# Side-chain swaps in a minibinder against ribonuclease VapC

The target is the bacterial ribonuclease VapC.

Target sequence: MITAVDSSVLLDVFLPDPDHGPASAAALRRCLAEGSLIACDVVWAEVAPRFPSEDLVRRAMGELGVAFVAQDEETALLAGSAWRAYRRAGGRRERLVPGFLVGAHARLRADRLLTRDRGFYRRWFRGLRLVEPTP

Starting binder: MKTDKEVFLAMVKLNIRIMFEGKDFMKTDEYKEAIRRFREAAENGDYDGIEELLEIIKELLEKYKKSQ

Predicted complex (target, then binder):
């Protein structure tokens, strides 16, 4: 089973976050026991600035077992479609929110998405299976 | 004598180790307080403080394991 993971869950264990860390760690352990972890270029870009160097983010991702899997044309177009639905529903943001790229990538390149932001992904990516850290 | 990068990487490796070896340890008040101190030291660029906390967290983990 392939699990895509978002940046907030990764940062919960990398920083680490004393409040969210235990639940996120438990979710990551379970997802790793059931298969592999992937993260898209947006997630890597959001995580990387929290590290003092690029080498350290590569090492951290390697230690946890998170593979880099890039966006492609299909994931980009699906993200655009979800963005259009957001604007039609009254969304006022003038620029594409990165979560649309993360959700589209997970929908097409993984079996599920591990995230703390269940509401956003349920709203805009119907059919995307979600895993949520639980206390 | 460790560099800032080496200290940071050592803490990342320890946190991942704790994630797999010390899951109930992560819920203890001692761990959570040490992590709050670590994050404060990191925000302030206090790598000497981070190195000290690395050793404190290792000791807390060993005590936790012995109490199992």
């Amino acid at each position: 089973m392939i699990t895509a993971v978002d940046s907030s869950v990764l940062l919960d264990v990398f920083l680490p976050d004393p409040d969210h860390g235990p639940a996120s760690a438990a979710a990551l352990r379970r997802c790793l026991a059931e298969g592999s972890l992937i993260a898209c270029d947006v997630v890597w870009a959001e995580v990387a600035p929290r590290f003092p160097s690029e080498d350290l983010v590569r090492r951290a991702m390697g230690e946890l077992g998170v593979a880099f899997v890039a966006q492609d044309e299909e994931t980009a177009l699906l993200a655009g479609s979800a963005w259009r639905a957001y604007r039609r529903a009254g969304g006022r943001r003038e620029r594409l929110v990165p979560g649309f790229l993360v959700g589209a990538h997970a929908r097409l390149r993984a079996d599920r998405l591990l995230t703390r932001d269940r509401g956003f992904y349920r709203r805009w990516f119907r059919g995307l299976r979600l895993v949520e850290p639980t206390p | 004598m460790k560099t800032d990068k080496e200290v940071f990487l050592a803490m990342v490796k320890l946190n991942i180790r704790i994630m797999f070896e010390g899951k109930d340890f992560m819920k203890t008040d001692e761990y959570k307080e040490a992590i709050r101190r670590f994050r404060e030291a990191a925000e302030n660029g206090d790598y000497d403080g981070i190195e000290e906390l690395l050793e404190i967290i290792k000791e807390l983990l060993e005590k936790y394991k012995k109490s199992q």

Every structure and binding outcome here is a computational prediction, and none comes from an assay.

## N15A

The N15A mutant should bind the target less avidly than its parent, the starting design. In binder helix 1, N15 rests against target P16, whereas alanine only grazes target V13. A lone methyl group probably fills too little of this site.

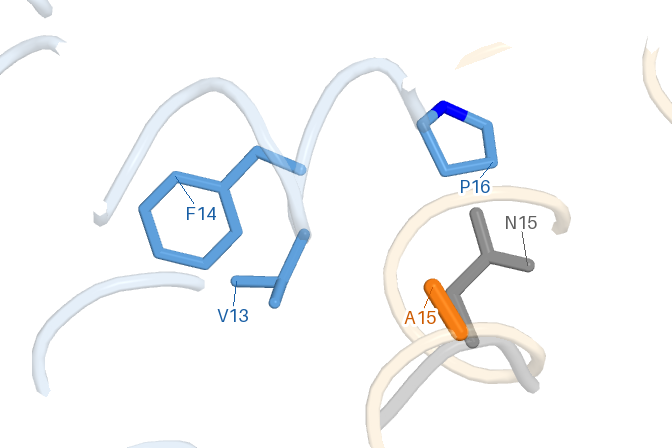
N15A near target V13, F14 and P16, with the old side chain gray, the new one orange and target residues blue. The close-ups each come from a single predicted structure, whose polar contacts are dashed; the description keeps to bonds found in a majority of the models.

## R39W

The R39W mutant's affinity is estimated to be far lower than the parent's. Either side chain reaches target L15 from binder helix 2, and tryptophan removes a positive charge near target R50. The contacts do not explain the drop, though the rigid indole may fit poorly.

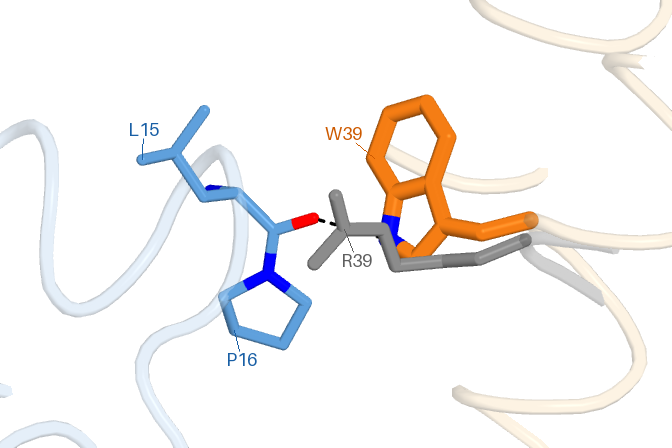
R39W near target L15 and P16, with the old binder laid onto the new pose.

## I35F

Taken alone, I35F may well leave the binder much less tightly bound than the parent. I35, in binder helix 2, lies against target P16 and P18. Phenylalanine keeps only P16, which binder F38 no longer reaches, suggesting that the ring crowds this surface.

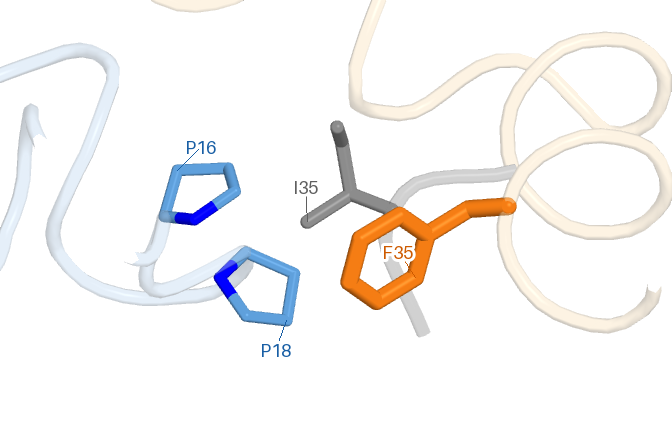
I35F beside target P16 and P18.

## I16F

The I16F mutant should bind less avidly than the parent. In binder helix 1, I16 touches target E63, while phenylalanine also reaches target F14, A60 and L64. Binder M19 loses target L28, however, so the ring may gain its contacts at the expense of neighboring packing.

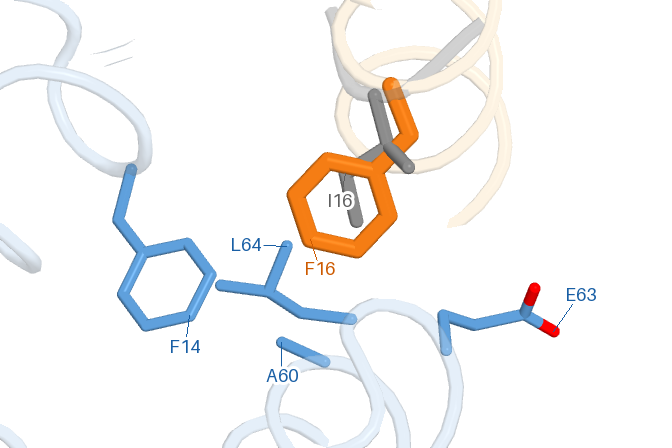
I16F among target F14, A60, E63 and L64.

## R36E

The estimated affinity of R36E is lower than the parent's. Position 36 of binder helix 2 still meets target P18, but arginine's salt bridge to target D19 gives way to neighboring negative charges. Trading attraction for repulsion is the likely cost.

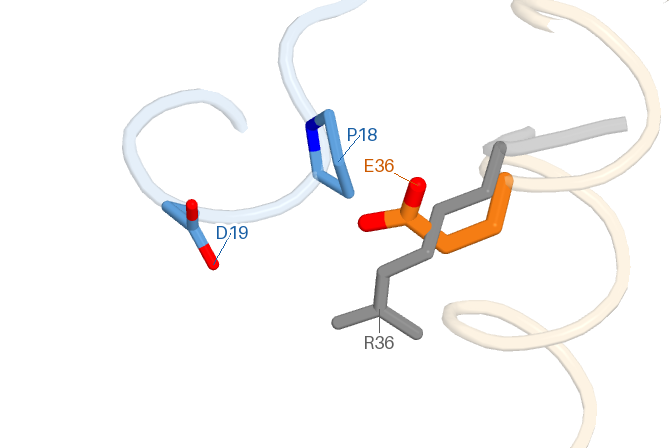
R36E beside target P18 and D19.

## N15S

On its own, N15S may well tighten binding relative to the parent. Binder N15 sits against target P16, while serine only brushes target V13 and P16. Meanwhile, binder M11 gains target P16 and binder I16 gains target L64, although binder F8 loses target L56. The shorter side chain may let helix 1 settle differently. This mutant becomes the parent.

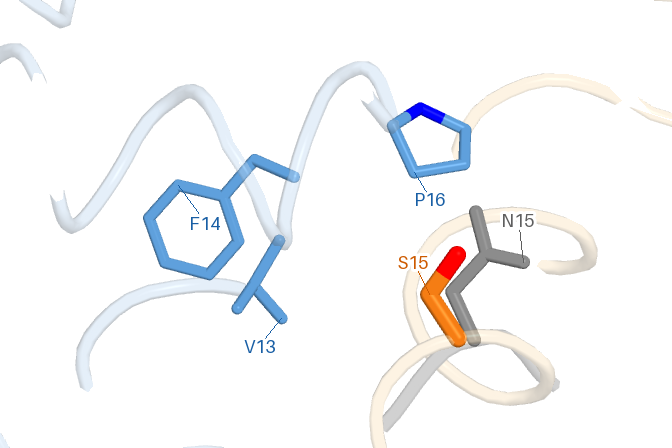
N15S near target V13, F14 and P16.

## L9M

The L9M mutant should bind more avidly than the parent carrying S15. In binder helix 1, methionine keeps leucine's contacts with target L56 and R59 and extends to target A60. Its flexible, unbranched chain plausibly follows this target helix more closely. The parent now carries N15S and L9M.

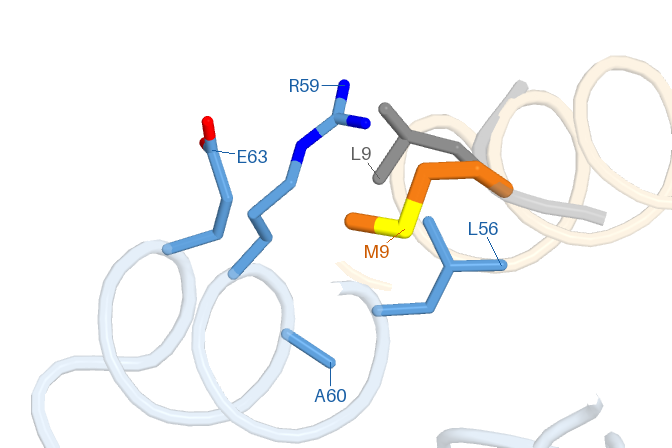
L9M along target L56, R59, A60 and E63.

## S15V

The S15V mutant's affinity is estimated to be close to the parent's. As modelled in the current parent, binder S15 touches target V13 and hydrogen-bonds to its backbone. Valine gives up that bond but lies against target V13 and P16, so nonpolar contact may compensate. Serine stays.

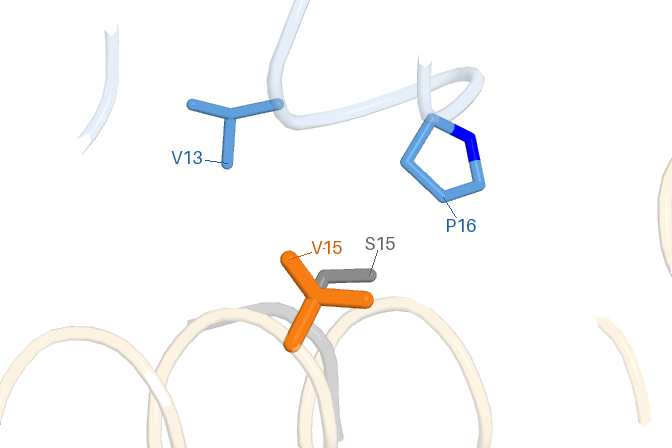
S15V beside target V13 and P16.

## S15R

Taken alone, the S15R mutant may well bind far less tightly than the parent. Arginine keeps serine's hydrogen bond to the target V13 backbone, adds one to that of F14, and leans on target F14 and P16. Yet binder K5, M9 and M11 lose target P52, A60 and P16, respectively. The long side chain probably displaces helix 1.

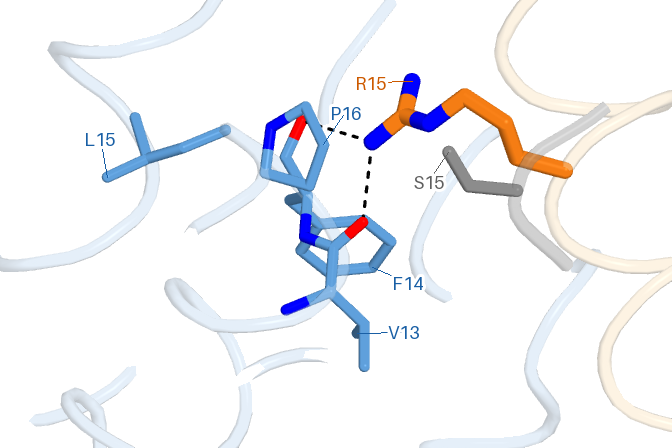
S15R near target V13, F14, L15 and P16.

## M26K

The M26K mutant should bind about as well as the parent. From a binder loop, methionine touches target G21, P22 and A25, and lysine retains P22 and A25. Its hydrocarbon stem seems an adequate substitute, but the swap is not carried forward.

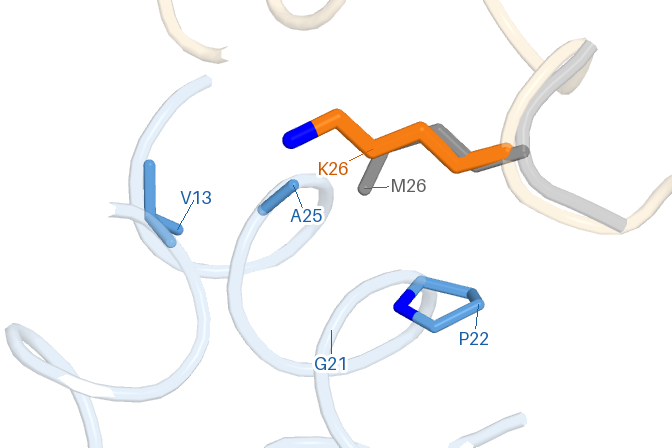
M26K near target V13, G21, P22 and A25.

## I35A

The estimated affinity of I35A is higher than the parent's. Alanine preserves isoleucine's contacts with target P16 and P18, and among other shifts, binder F8 gains target L15 and L56. Given the result with phenylalanine, a small side chain may seat helix 2 better against this target loop. I35A joins N15S and L9M in the parent.

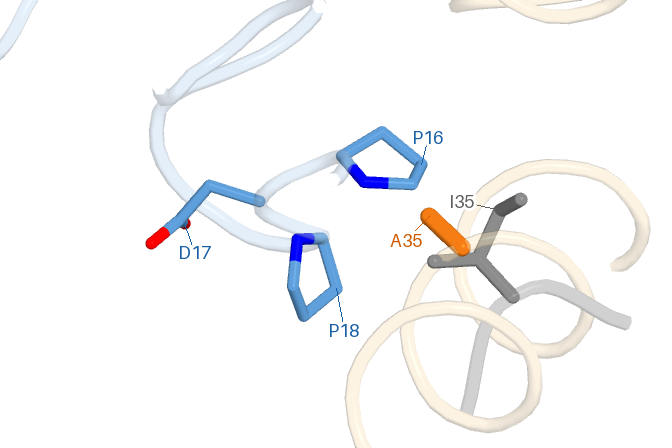
I35A beside target P16, D17 and P18.

## F8H

By itself, F8H may well loosen binding relative to the parent. F8, in binder helix 1, spans target L15, F51, P52 and L56, while histidine holds only P52 and L56. A smaller, more polar ring appears less suited to this hydrophobic patch.

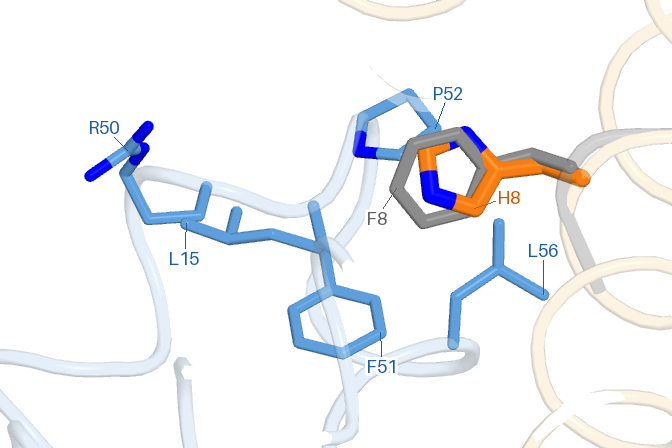
F8H among target L15, R50, F51, P52 and L56.

## Y47A

The Y47A mutant should bind less avidly than the parent. Y47, in binder helix 3, only skims target P52, and alanine makes no lasting contact with the target. So small a change hardly explains the result; the ring may instead support the binder's own fold.

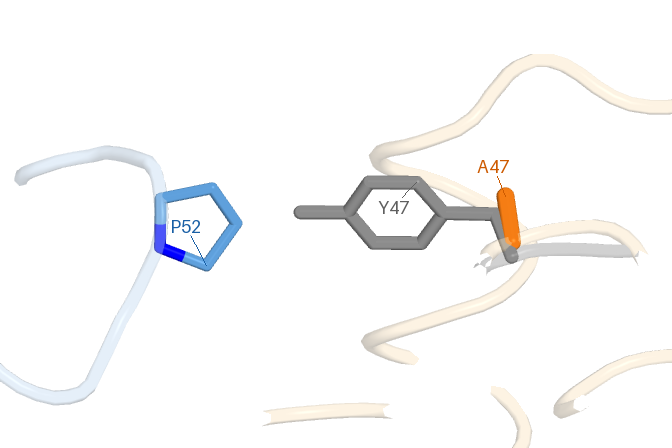
Y47A near target P52.

## F8P

The F8P mutant's affinity is estimated to fall below the parent's. Proline gives up phenylalanine's hold on target L15, F51, P52 and L56, and binder E6 now meets target R50, F51 and P52. Besides removing the ring, the swap may distort helix 1, since proline lacks a backbone hydrogen-bond donor.

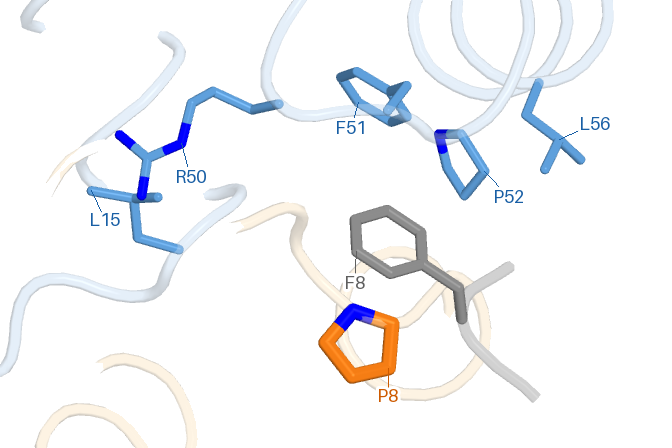
F8P near target L15, R50, F51, P52 and L56.

## L61F

Taken alone, the L61F mutant may well bind as tightly as the parent. Neither side chain at this position in binder helix 3 engages the target consistently, and the contacts gained and lost elsewhere seem to balance. Leucine stays.

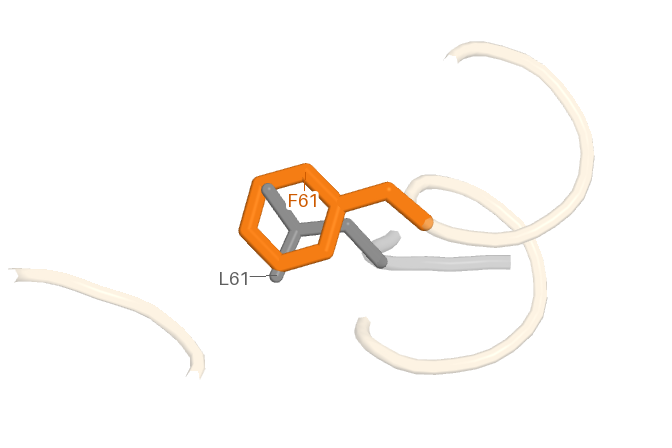
L61F, with no target residue close enough to be drawn.

## R39N

The R39N mutant should bind much as the parent does. In this parent, binder R39 touches target L15, P16 and D17 and forms a salt bridge with D17, but lies near the like charge of target R50. Asparagine instead hydrogen-bonds to the target P16 backbone and rests on P16 and P18. The exchange appears roughly even, and arginine stays.

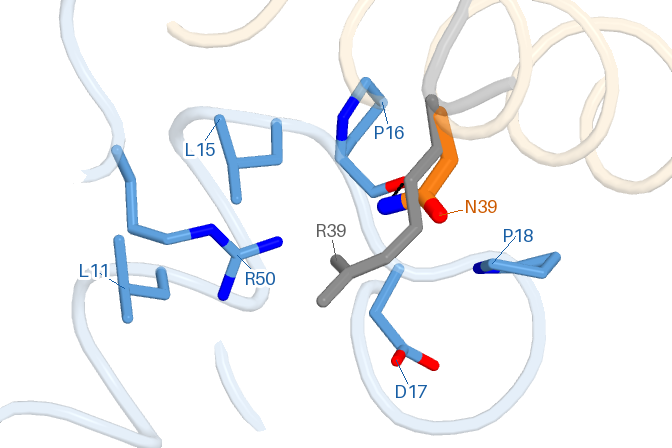
R39N among target L11, L15, P16, D17, P18 and R50.

## Y47F

The estimated affinity of Y47F is close to the parent's. Binder Y47 makes glancing contact with target P52, and phenylalanine has no stable contact with the target. Set beside Y47A, this suggests that the ring matters more than the hydroxyl. Tyrosine stays.

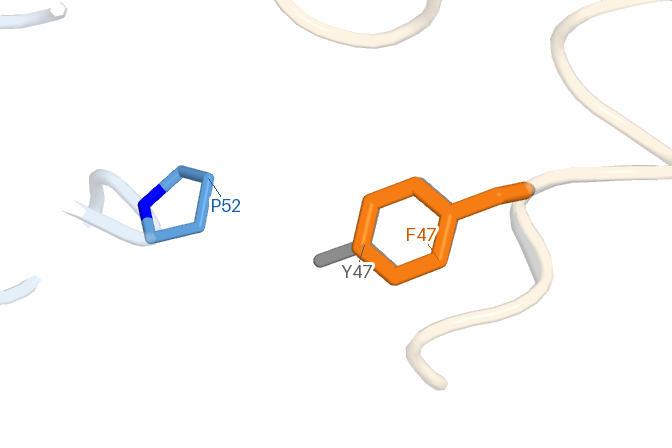
Y47F near target P52.

## The resulting design and what VapC wants from a binder

The best design carries L9M, N15S and I35A. It is predicted to bind far better than the starting binder, and its interface is modelled with confidence.

Final binder: MKTDKEVFMAMVKLSIRIMFEGKDFMKTDEYKEAARRFREAAENGDYDGIEELLEIIKELLEKYKKSQ

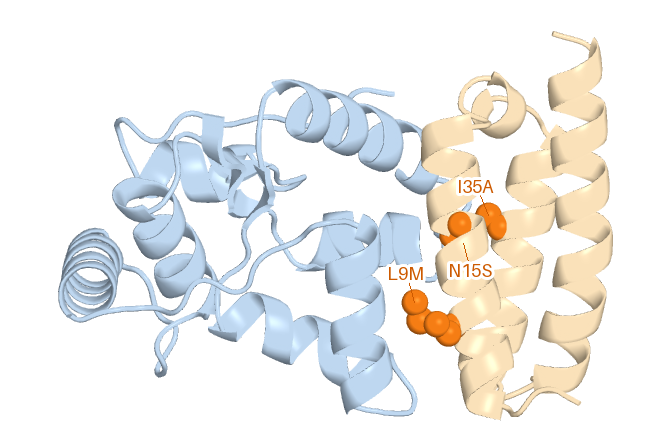
The whole final complex, with the target pale blue, the binder pale orange and the side chains changed by L9M, N15S and I35A as orange spheres.

The predictions favor a largely hydrophobic face on binder helix 1. Phenylalanine at position 8 covers target L15, F51, P52 and L56, and a flexible methionine at 9 follows target L56, R59 and A60. Binder V12, I16, M19 and F20 extend this face, though of these only I16 is varied here. Binder position 15 does best with a compact side chain larger than alanine, either serine or valine.

On binder helix 2, the models favor alanine at 35 against target P16 and P18, arginine over glutamate at 36, and a polar side chain at 39 that can engage the same target loop, either arginine or asparagine. At the edge of the interface, they prefer an aromatic ring at binder position 47 and accept methionine or lysine at 26.

The predictions argue most strongly against arginine at binder position 15, phenylalanine at 35 and tryptophan at 39, all bulky groups facing the target loop around P16. They also disfavor histidine or proline at 8, phenylalanine at 16, and alanine at 15 or 47. Extra contacts from a larger side chain do not assure better predicted binding when its neighbors lose theirs.